# Mutating a minibinder against a DUF6998 domain-containing protein

The target was a DUF6998 domain-containing protein from Bacillota.

Target sequence: MEEKILGFFNAVQDLKKAGIIRSDKYLGDIGEYICEQLYKIKLSDSKREKGYDGIAEGKKYQVKFHNSQTRTNIYLGKPKEYDIVLVVLGPESLLRKGLNCVDSFIVYKFTSSEVEKFKNKSGYSCGKAQFKEDNIDKKYNIPSLQPCHLQ

Starting binder: GLSEEQLKDAERLIDLMLKGDFPKFRKVLRKSKLDPALVVYAMVNASIVMEKKLSEKQKEEFRELAKKAFESGDPKAIIEFFKRLVN

Structure prediction before any mutation:
């Protein structure tokens, strides 16, 4: 049962590449759900941009999701507007290449002061160098949804 | 193998996404006892339903296919349904 449902997630990615589905909104929603479960974040119901997605233990959290085979960087928003950014790497994220972790999703945690060090011409972003095995903060596993780079 | 409670949650989630009541959909989903894979399944379906604006005939077909996928864990039929929405 579970294995077939998770083949659905991968099939939806193919539908997106074929232009059948245009929105990536579901990826952000998945990332927020995972972080809510792992970090007990009280997610904002507001549709307005605040520069952060939720609050836990008095701290402002931003959540970012990466599951691309082609994008080599991820933008981290504006560190002035949050205390912590959580970066969720999905099973198809090329940013996981070379990692041994088998969990479906892994989460990296950066403070706003750490993000300040990632400034460039386009804003604040980081790439593969910041996503090392030793720095994984939390993991979220769906057993039949395996990382593609470990095949 | 879903429990009776899980099947009830799945049917309620399908109804809420078809009605477009996504605030309540998220609330029910967060409180549900569904396995993580089914939570992902529900979120993806809700996003597609929101994007595609199904006709009443399409909503009836979607409801039946989505329920069967929750019960069996086999989403093949609903993926084929989504492929038809492009044309």
């Amino acid at each position: 049962m579970e294995e077939k449902i998770l083949g659905f997630f991968n099939a939806v990615q193919d539908l997106k590449k074929a232009g059948i589905i245009r929105s990536d909104k579901y990826l952000g929603d998945i990332g927020e759900y995972i972080c809510e479960q792992l970090y007990k974040i009280k997610l904002s119901d507001s549709k307005r941009e605040k520069g952060y997605d939720g609050i836990a233990e008095g701290k402002k959290y931003q959540v970012k999701f990466h599951n691309s085979q082609t994008r080599t960087n991820i933008y981290l928003g504006k560190p002035k507007e949050y205390d912590i950014v959580l970066v969720v790497l999905g099973p198809e994220s090329l940013l996981r290449k070379g990692l041994n972790c088998v969990d479906s999703f892994i989460v990296y945690k950066f403070t706003s002061s750490e993000v300040e060090k990632f400034k460039n011409k386009s804003g604040y972003s980081c790439g593969k160098a910041q996503f090392k095995e030793d720095n994984i903060d939390k993991k979220y596993n769906i057993p039949s949804l395996q990382p593609c780079h470990l095949q | 193998g879903l429990s009776e409670e899980q099947l009830k949650d799945a049917e309620r989630l399908i109804d809420l996404m078809l009605k477009g009541d996504f605030p309540k959909f998220r609330k029910v989903l967060r409180k549900s006892k569904l396995d993580p894979a089914l939570v992902v399944y529900a979120m993806v379906n809700a996003s597609i339903v929101m994007e595609k604006k199904l006709s009443e005939k399409q909503k009836e077909e979607f409801r039946e296919l989505a329920k069967k996928a929750f019960e069996s864990g086999d989403p093949k039929a609903i993926i084929e349904f989504f492929k038809r929405l492009v044309n």

Every structure, and every verdict on whether a mutation helped, hurt or preserved binding, was computed rather than measured.

## Round 1: Ile48Tyr and Val86Ile

Ile48Tyr with Val86Ile was predicted to impair binding. In the starting design, Ile48 on binder helix 3 lay against target Ile21, while the binder's loop residue Val86 had no steady partner. Tyrosine may have been too bulky beside that target loop, but the variant could not be placed reliably, and neither mutation was tested alone. The starting design remained the running best.

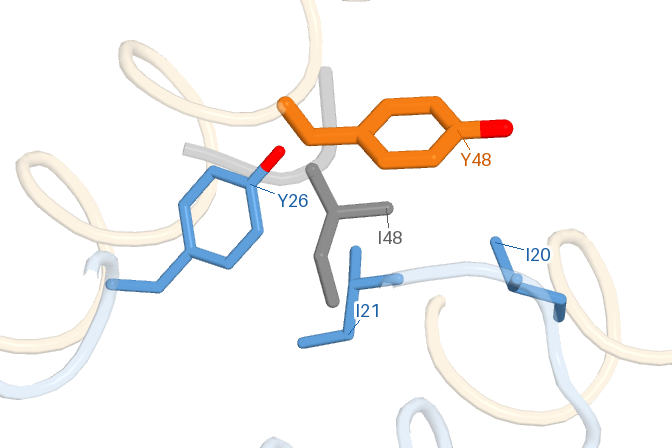
Ile48Tyr, with the old side chain gray, the new one orange, and target Ile20, Ile21 and Tyr26 blue. Each close-up shows one of several predicted models, with close polar atoms joined by dashes; a bond that most other predictions lack is treated as absent in the text.

## Round 2: Tyr41His and Asp74Phe

By the model, Tyr41His plus Asp74Phe made the design far less likely to bind. Tyr41, on binder helix 3, had covered target Ile5 and Phe8, and binder Asp74 had touched target Lys4 from a loop. No dependable pose emerged. The smaller, more polar histidine perhaps suited that hydrophobic patch poorly, though removing an acid beside a lysine could also have mattered. Both were dropped.

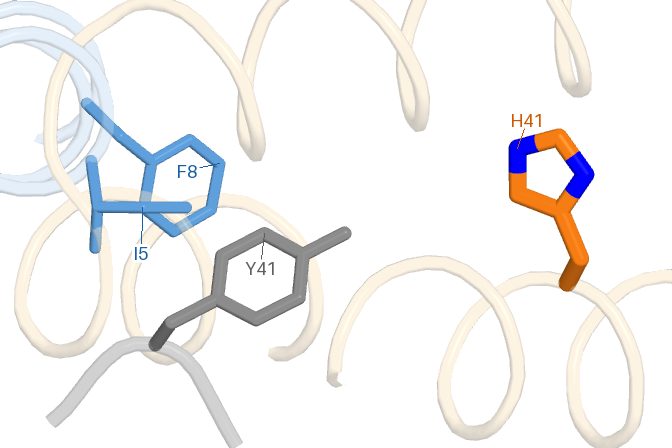
Tyr41His overlaid on the earlier pose, with target Ile5 and Phe8.

## Round 3: Gly73Ser and Ile79Arg

Gly73Ser and Ile79Arg together were predicted to be very harmful and were discarded. The binder's loop residue Gly73 had only grazed target Met1, Lys4 and Ile5, whereas Ile79 on binder helix 5 had rested on target Phe8 and Ala11. Burying a charge there would plausibly be costly, but the variant's placement was too uncertain to confirm this.

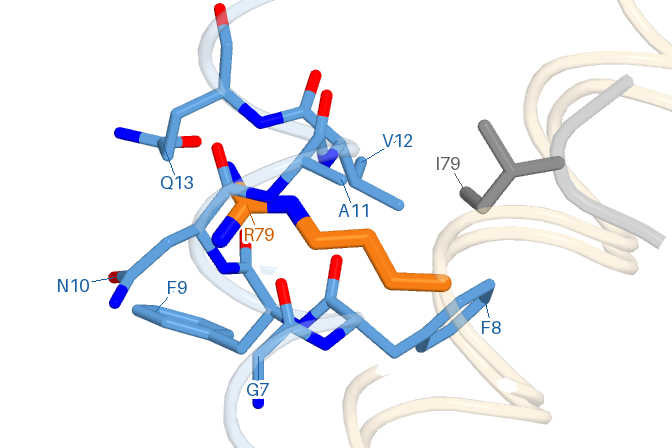
Ile79Arg laid onto the earlier pose, beside target Gly7 through Gln13.

## Round 4: Arg26Asn and Tyr41Phe

With Arg26Asn and Tyr41Phe, the design was less likely to bind, by the model, so neither was kept. Arg26 on binder helix 2 had sat near the like charge of target Lys25, and binder Tyr41 against target Ile5 and Phe8. Removing a possible repulsion while keeping an aromatic ring looked mild, yet no convincing complex resulted. The old contacts did not explain the loss.

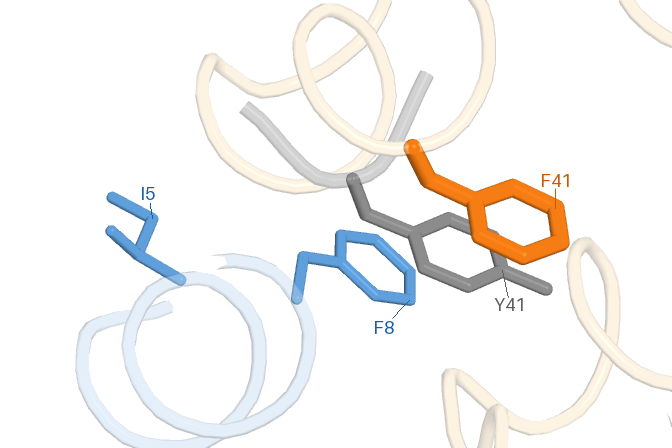
Tyr41Phe beside target Ile5 and Phe8.

## Round 5: Met43Ile

Met43Ile was predicted to improve binding and entered the running best. On binder helix 3, methionine had touched target Asp29, Ile30 and Tyr33. Isoleucine held on to Asp29 and Ile30 but exchanged Tyr33 for target Tyr26. Being shorter and less flexible, it may have fitted this target helix while giving up less freedom of movement.

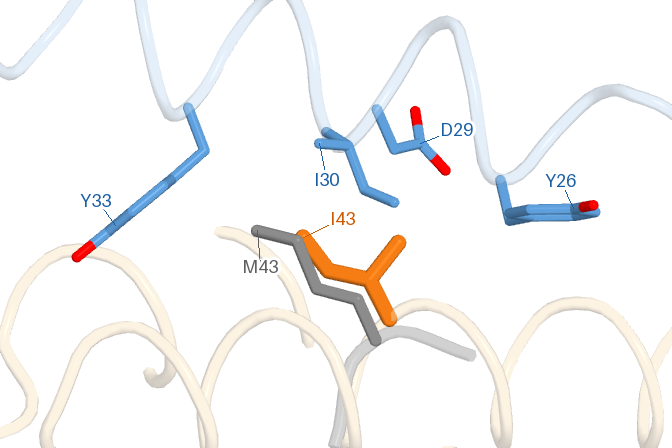
Met43Ile among target Tyr26, Asp29, Ile30 and Tyr33.

## Round 6: Tyr41Gln

Tyr41Gln was predicted to impair binding severely and was rejected. The binder ring that had covered target Ile5 and Phe8 gave way to a flexible, polar amide, and the model found no trustworthy arrangement. As a lone mutation, it tied the loss to position 41 and suggested that this patch needed a broad nonpolar partner.

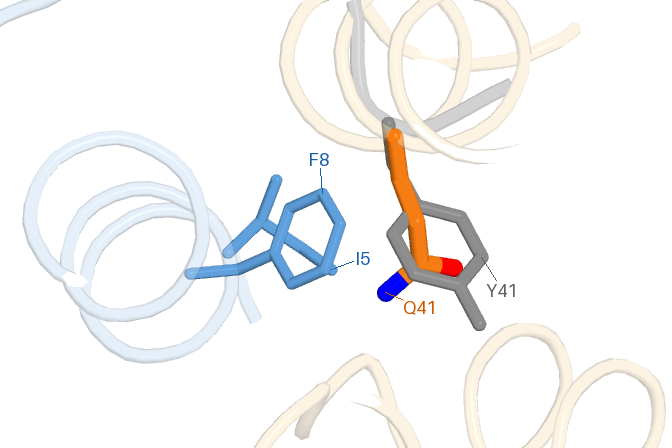
Tyr41Gln superimposed on the earlier pose, with target Ile5 and Phe8.

## Round 7: Arg30Lys and Tyr41Glu

The model rated Arg30Lys with Tyr41Glu far less likely to bind, and the running best stood. Arg30 on binder helix 2 had formed salt bridges with target Glu36 and Asp45 and touched target Leu43. Lysine kept the charge with less reach, while glutamate put a charge where binder Tyr41 had met target Ile5 and Phe8. Round 6 made glutamate the likelier culprit, but the pose was unresolved and the effects inseparable.

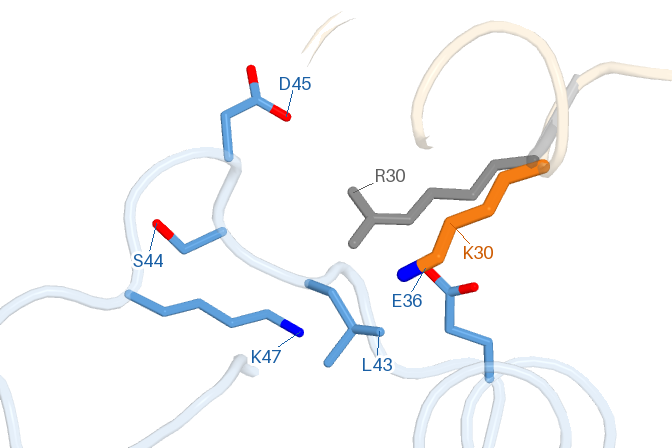
Arg30Lys overlaid on the earlier pose, near target Glu36, Leu43 and Asp45.

## Round 8: Val40Ile

Val40Ile was predicted to be helpful and was carried forward. Valine, on binder helix 3, had contacted target Phe9, whereas isoleucine reached target Ile30, Phe105 and Ile142. The added carbon probably filled hydrophobic space more fully. The gain came even though binder Asp35 now lay near another acid, target Glu2.

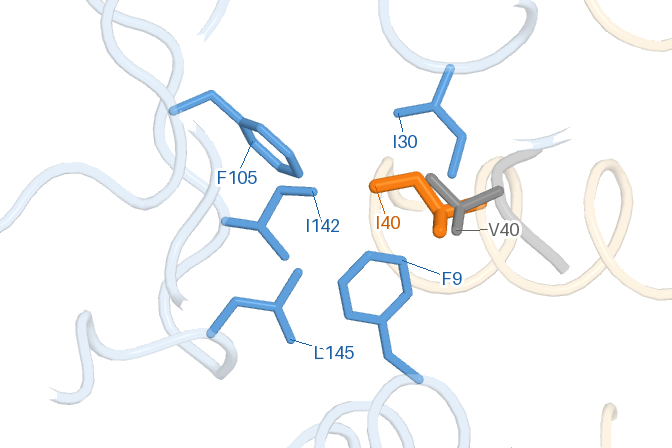
Val40Ile with target Phe9, Ile30, Phe105, Ile142 and Leu145.

## Round 9: Lys83Ala

Lys83Ala was predicted to be harmful, so lysine stayed. From binder helix 5 it had leaned on target Leu15, while alanine only brushed target Leu15 and Ile20. Binder Asp74 also lost touch with target Lys4. The long hydrocarbon stem of lysine had probably supplied packing that a methyl group could not.

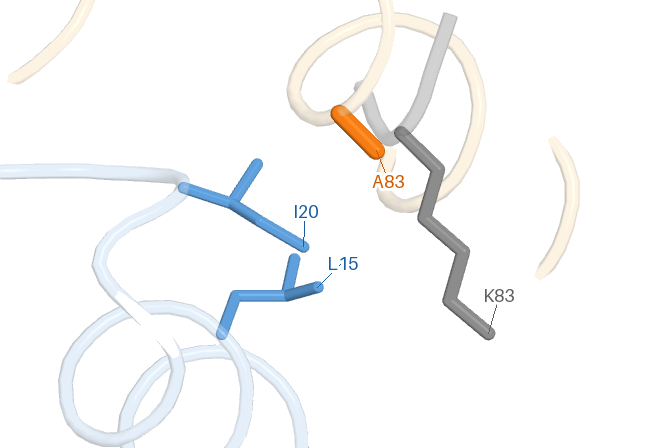
Lys83Ala beside target Leu15 and Ile20.

## Round 10: Tyr41Phe and Pro75Trp

Tyr41Phe combined with Pro75Trp was more likely to bind, by the model, and became the running best. Binder Phe41 kept tyrosine's contacts with target Ile5 and Phe8. On binder helix 5, Pro75 had touched target Lys4 and Phe8; tryptophan spread across target Gly7, Phe8 and Ala11 and hydrogen-bonded to the Lys4 backbone. The small glycine and alanine plausibly left room for its broad ring, although Pro75Trp was not tested alone.

Elsewhere, binder Ile40 gained target Tyr140 and binder Ile79 gained target Leu15. Binder Pro36, Asp74 and Ile78 parted from target Tyr140, Lys4 and Phe8, respectively.

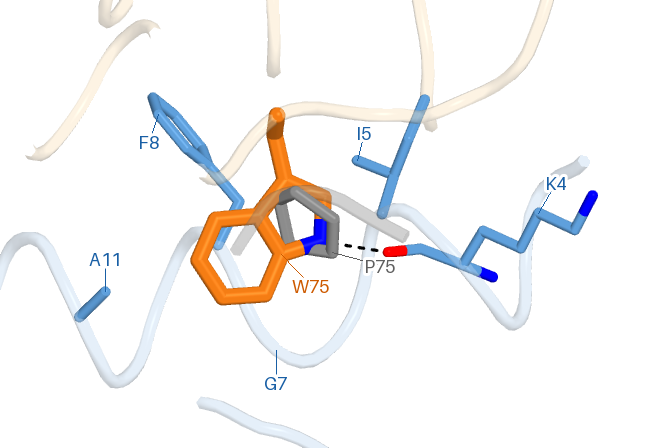
Pro75Trp with target Lys4, Ile5, Gly7, Phe8 and Ala11.

## Round 11: Phe82Leu

Phe82Leu was predicted to impair binding greatly and was not kept. Phenylalanine, on binder helix 5, had only skimmed target Leu15 and Ile20, and leucine actually made firmer contact with Leu15. The cost may have lain elsewhere: binder Trp75 lost its hydrogen bond, and binder Ile40 and Ile43 lost target Tyr140 and Tyr33, respectively. A new salt bridge from binder Arg26 to target Asp29 did not compensate, nor did binder Pro36 meeting target Tyr140 and Ile142. The ring had perhaps helped hold the binder's helices in position.

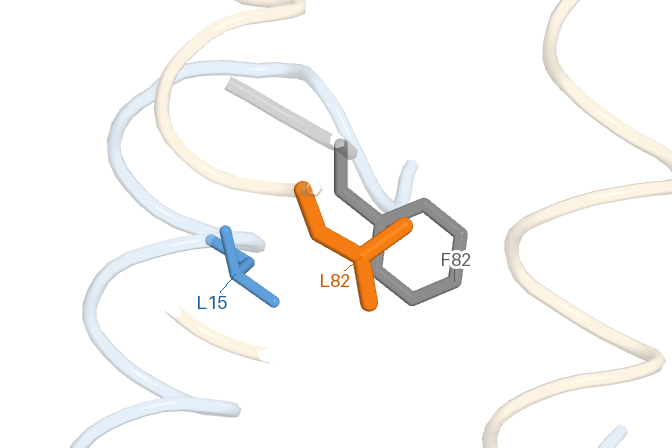
Phe82Leu next to target Leu15.

## Round 12: Glu64Lys and Trp75Ala

Glu64Lys and Trp75Ala left the design less likely to bind, by the model, and were set aside. Position 64 on binder helix 4 had no steady target contact with either side chain. Binder Ala75 retained only target Phe8, giving up Gly7, Ala11 and the hydrogen bond to Lys4. Binder Ile40, Ile43 and Ile79 also shed contacts. The missing tryptophan was the more plausible cause, though the charge reversal could have contributed.

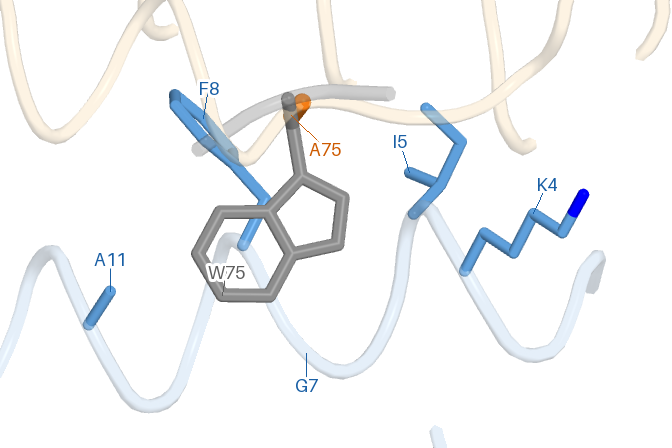
Trp75Ala beside target Lys4, Ile5, Gly7, Phe8 and Ala11.

## Round 13: Ile79Leu

Ile79Leu was predicted to be harmless but no improvement, so isoleucine stayed. On binder helix 5, leucine kept target Ala11 and Leu15 and let go of Phe8. Binder Pro36 picked up target Tyr140 and Ile142, while binder Ile40 traded target Phe9 and Tyr140 for Phe105. These hydrophobic exchanges apparently balanced out.

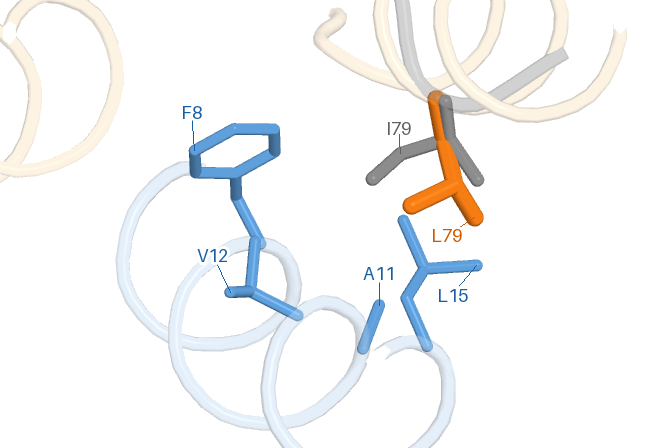
Ile79Leu with target Phe8, Ala11, Val12 and Leu15.

## Round 14: Phe22Tyr and Ala37Tyr

Together, Phe22Tyr and Ala37Tyr were predicted to improve binding, and both joined the running best. Phe22 on binder helix 2 had lacked a steady partner; tyrosine, with its added hydroxyl, touched target Asp29 and hydrogen-bonded to it. On binder helix 3, Ala37 had reached only target Glu2, while tyrosine also covered target Met1 and Ile5. The new polar link, the wider packing or both could have produced the gain.

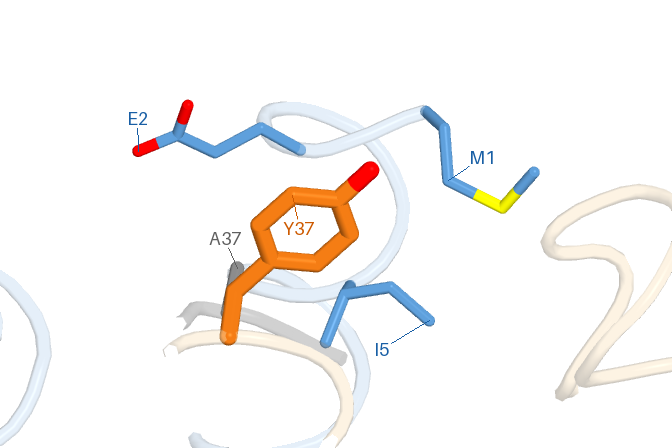
Ala37Tyr beside target Met1, Glu2 and Ile5.

## Round 15: Ser47Tyr and Trp75Ala

Ser47Tyr with Trp75Ala was predicted to be very harmful and was dropped. Ser47 on binder helix 3 had sat against target Tyr26; tyrosine added target Lys25 and a hydrogen bond to target Asp29. Binder Ala75 again held only target Phe8. The whole binder shifted, separating its Arg30 from target Glu36 and its Val44 from target Val12, and breaking the hydrogen bond from its Lys52 to the target Ile20 backbone. Added bulk at 47 may have displaced a binder already missing its tryptophan anchor.

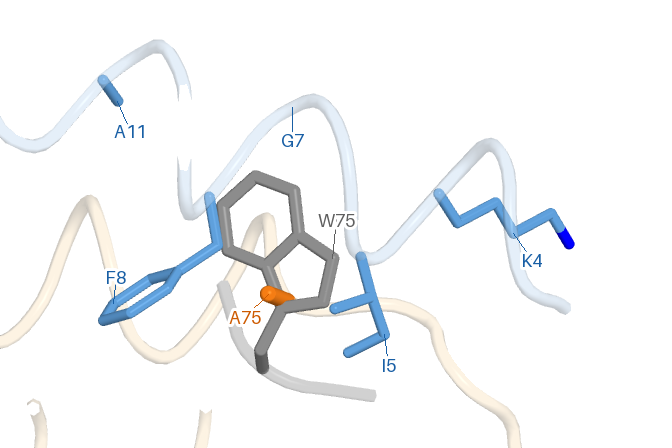
Trp75Ala with target Lys4, Ile5, Gly7, Phe8 and Ala11.

## Round 16: Ser72Thr

By the model, Ser72Thr was about as likely to bind as the running best, which was retained. Serine, on binder helix 4, had made glancing contact with target Met1 and Lys4. Threonine hydrogen-bonded to Lys4 through its own backbone. Such a bond at the rim probably competed with water and added little.

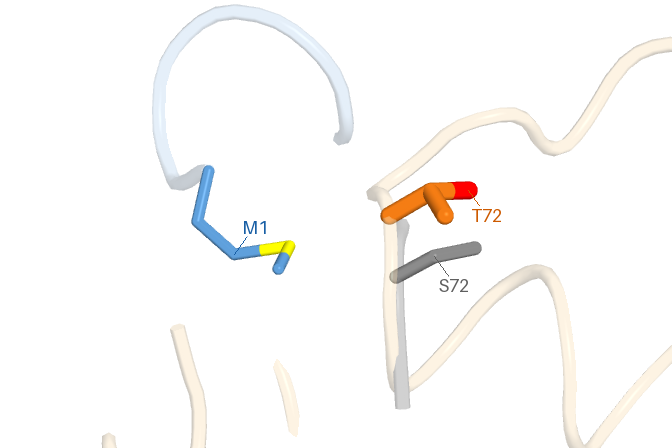
Ser72Thr near target Met1.

## Round 17: Met17Gln and Ser47Tyr

Met17Gln plus Ser47Tyr was predicted to impair binding sharply, and neither was adopted. Met17 on binder helix 1 had made no lasting target contact, while binder Ser47 had met target Tyr26. The variant had no reliable placement. A second large loss involving Tyr47 pointed to crowding there, but glutamine could also have disturbed the binder's own fold.

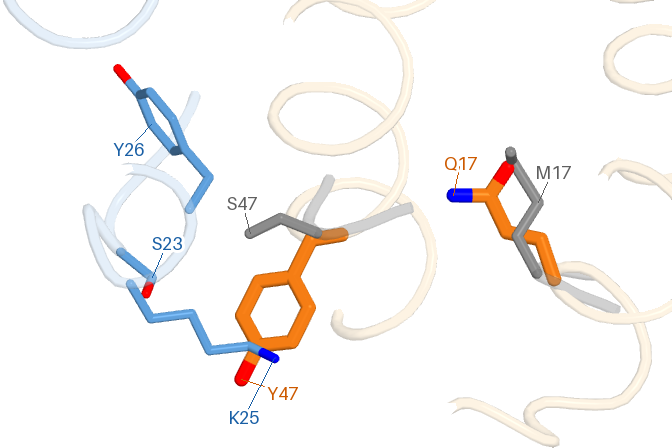
Ser47Tyr and Met17Gln laid onto the earlier pose, with target Ser23, Lys25 and Tyr26.

## Round 18: Ser72Tyr

Ser72Tyr was predicted to be neutral and was not carried forward. Like serine, tyrosine only grazed target Met1 and Lys4. Binder Tyr37 gained contact with target Ile142 and a hydrogen bond to the target Asn141 backbone. Against that, binder Asp35 neared the like charge of target Glu2, binder Pro36 left target Tyr33, and binder Glu51 lost its hydrogen bond to the target Ser23 backbone. The changes seemed to cancel.

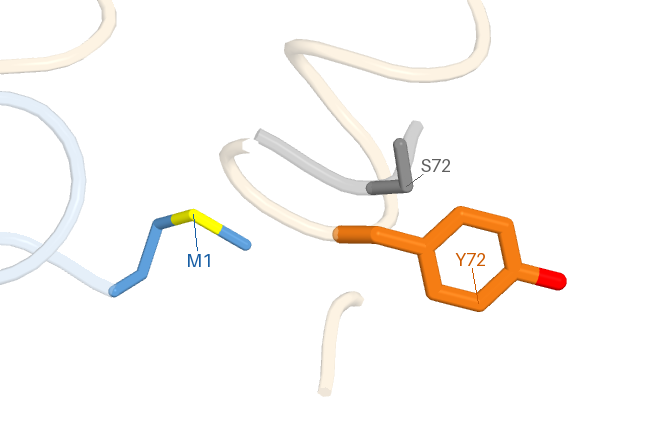
Ser72Tyr beside target Met1.

## The final design

The overall best was the design from round 14, carrying Phe22Tyr, Ala37Tyr, Val40Ile, Tyr41Phe, Met43Ile and Pro75Trp. By the model, it was far more likely to bind than the starting design, and its interface was predicted with confidence.

Final binder: GLSEEQLKDAERLIDLMLKGDYPKFRKVLRKSKLDPYLVIFAIVNASIVMEKKLSEKQKEEFRELAKKAFESGDWKAIIEFFKRLVN

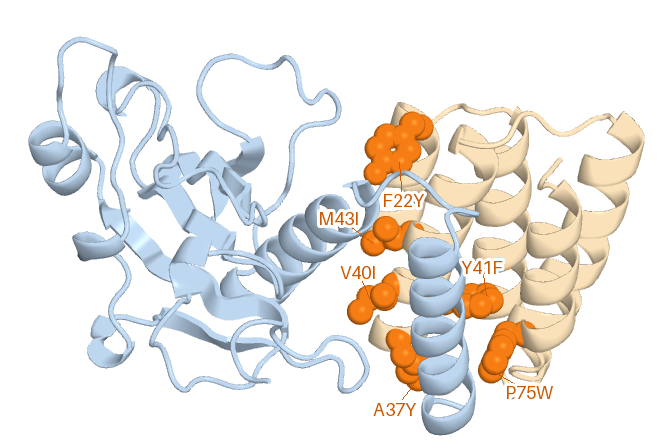
The final complex, with the target pale blue, the binder pale orange and the side chains that differ from the start as orange spheres.

## What this target wants from a binder

The predictions favored a hydrophobic center on binder helix 3. Isoleucines at 40 and 43 met target Ile30 and its aromatic neighbors, an aromatic ring at 41 covered target Ile5 and Phe8, and binder Val44 lay among target Phe8, Phe9, Val12 and Tyr26. On binder helix 5, they favored tryptophan at 75 over target Gly7, Phe8 and Ala11. Near target Leu15, they preferred isoleucine or leucine at 79, phenylalanine at 82 and the long lysine at 83.

Around this center, the favored design had Tyr37 against the target's N-terminus and Tyr22 hydrogen-bonded to target Asp29, a pair tested only together. Binder Arg26 formed a salt bridge with target Glu32, and binder Glu51 and Lys52 hydrogen-bonded to the backbone of the target loop from Ile20 to Ser23. Binder position 72 accepted serine, threonine or tyrosine about equally.

The predictions argued most directly against glutamine at 41, leucine at 82 and alanine at 83. On the weaker evidence of paired mutations, they also discouraged histidine or glutamate at 41, alanine at 75, arginine at 79, and bulky tyrosine at 47 or 48.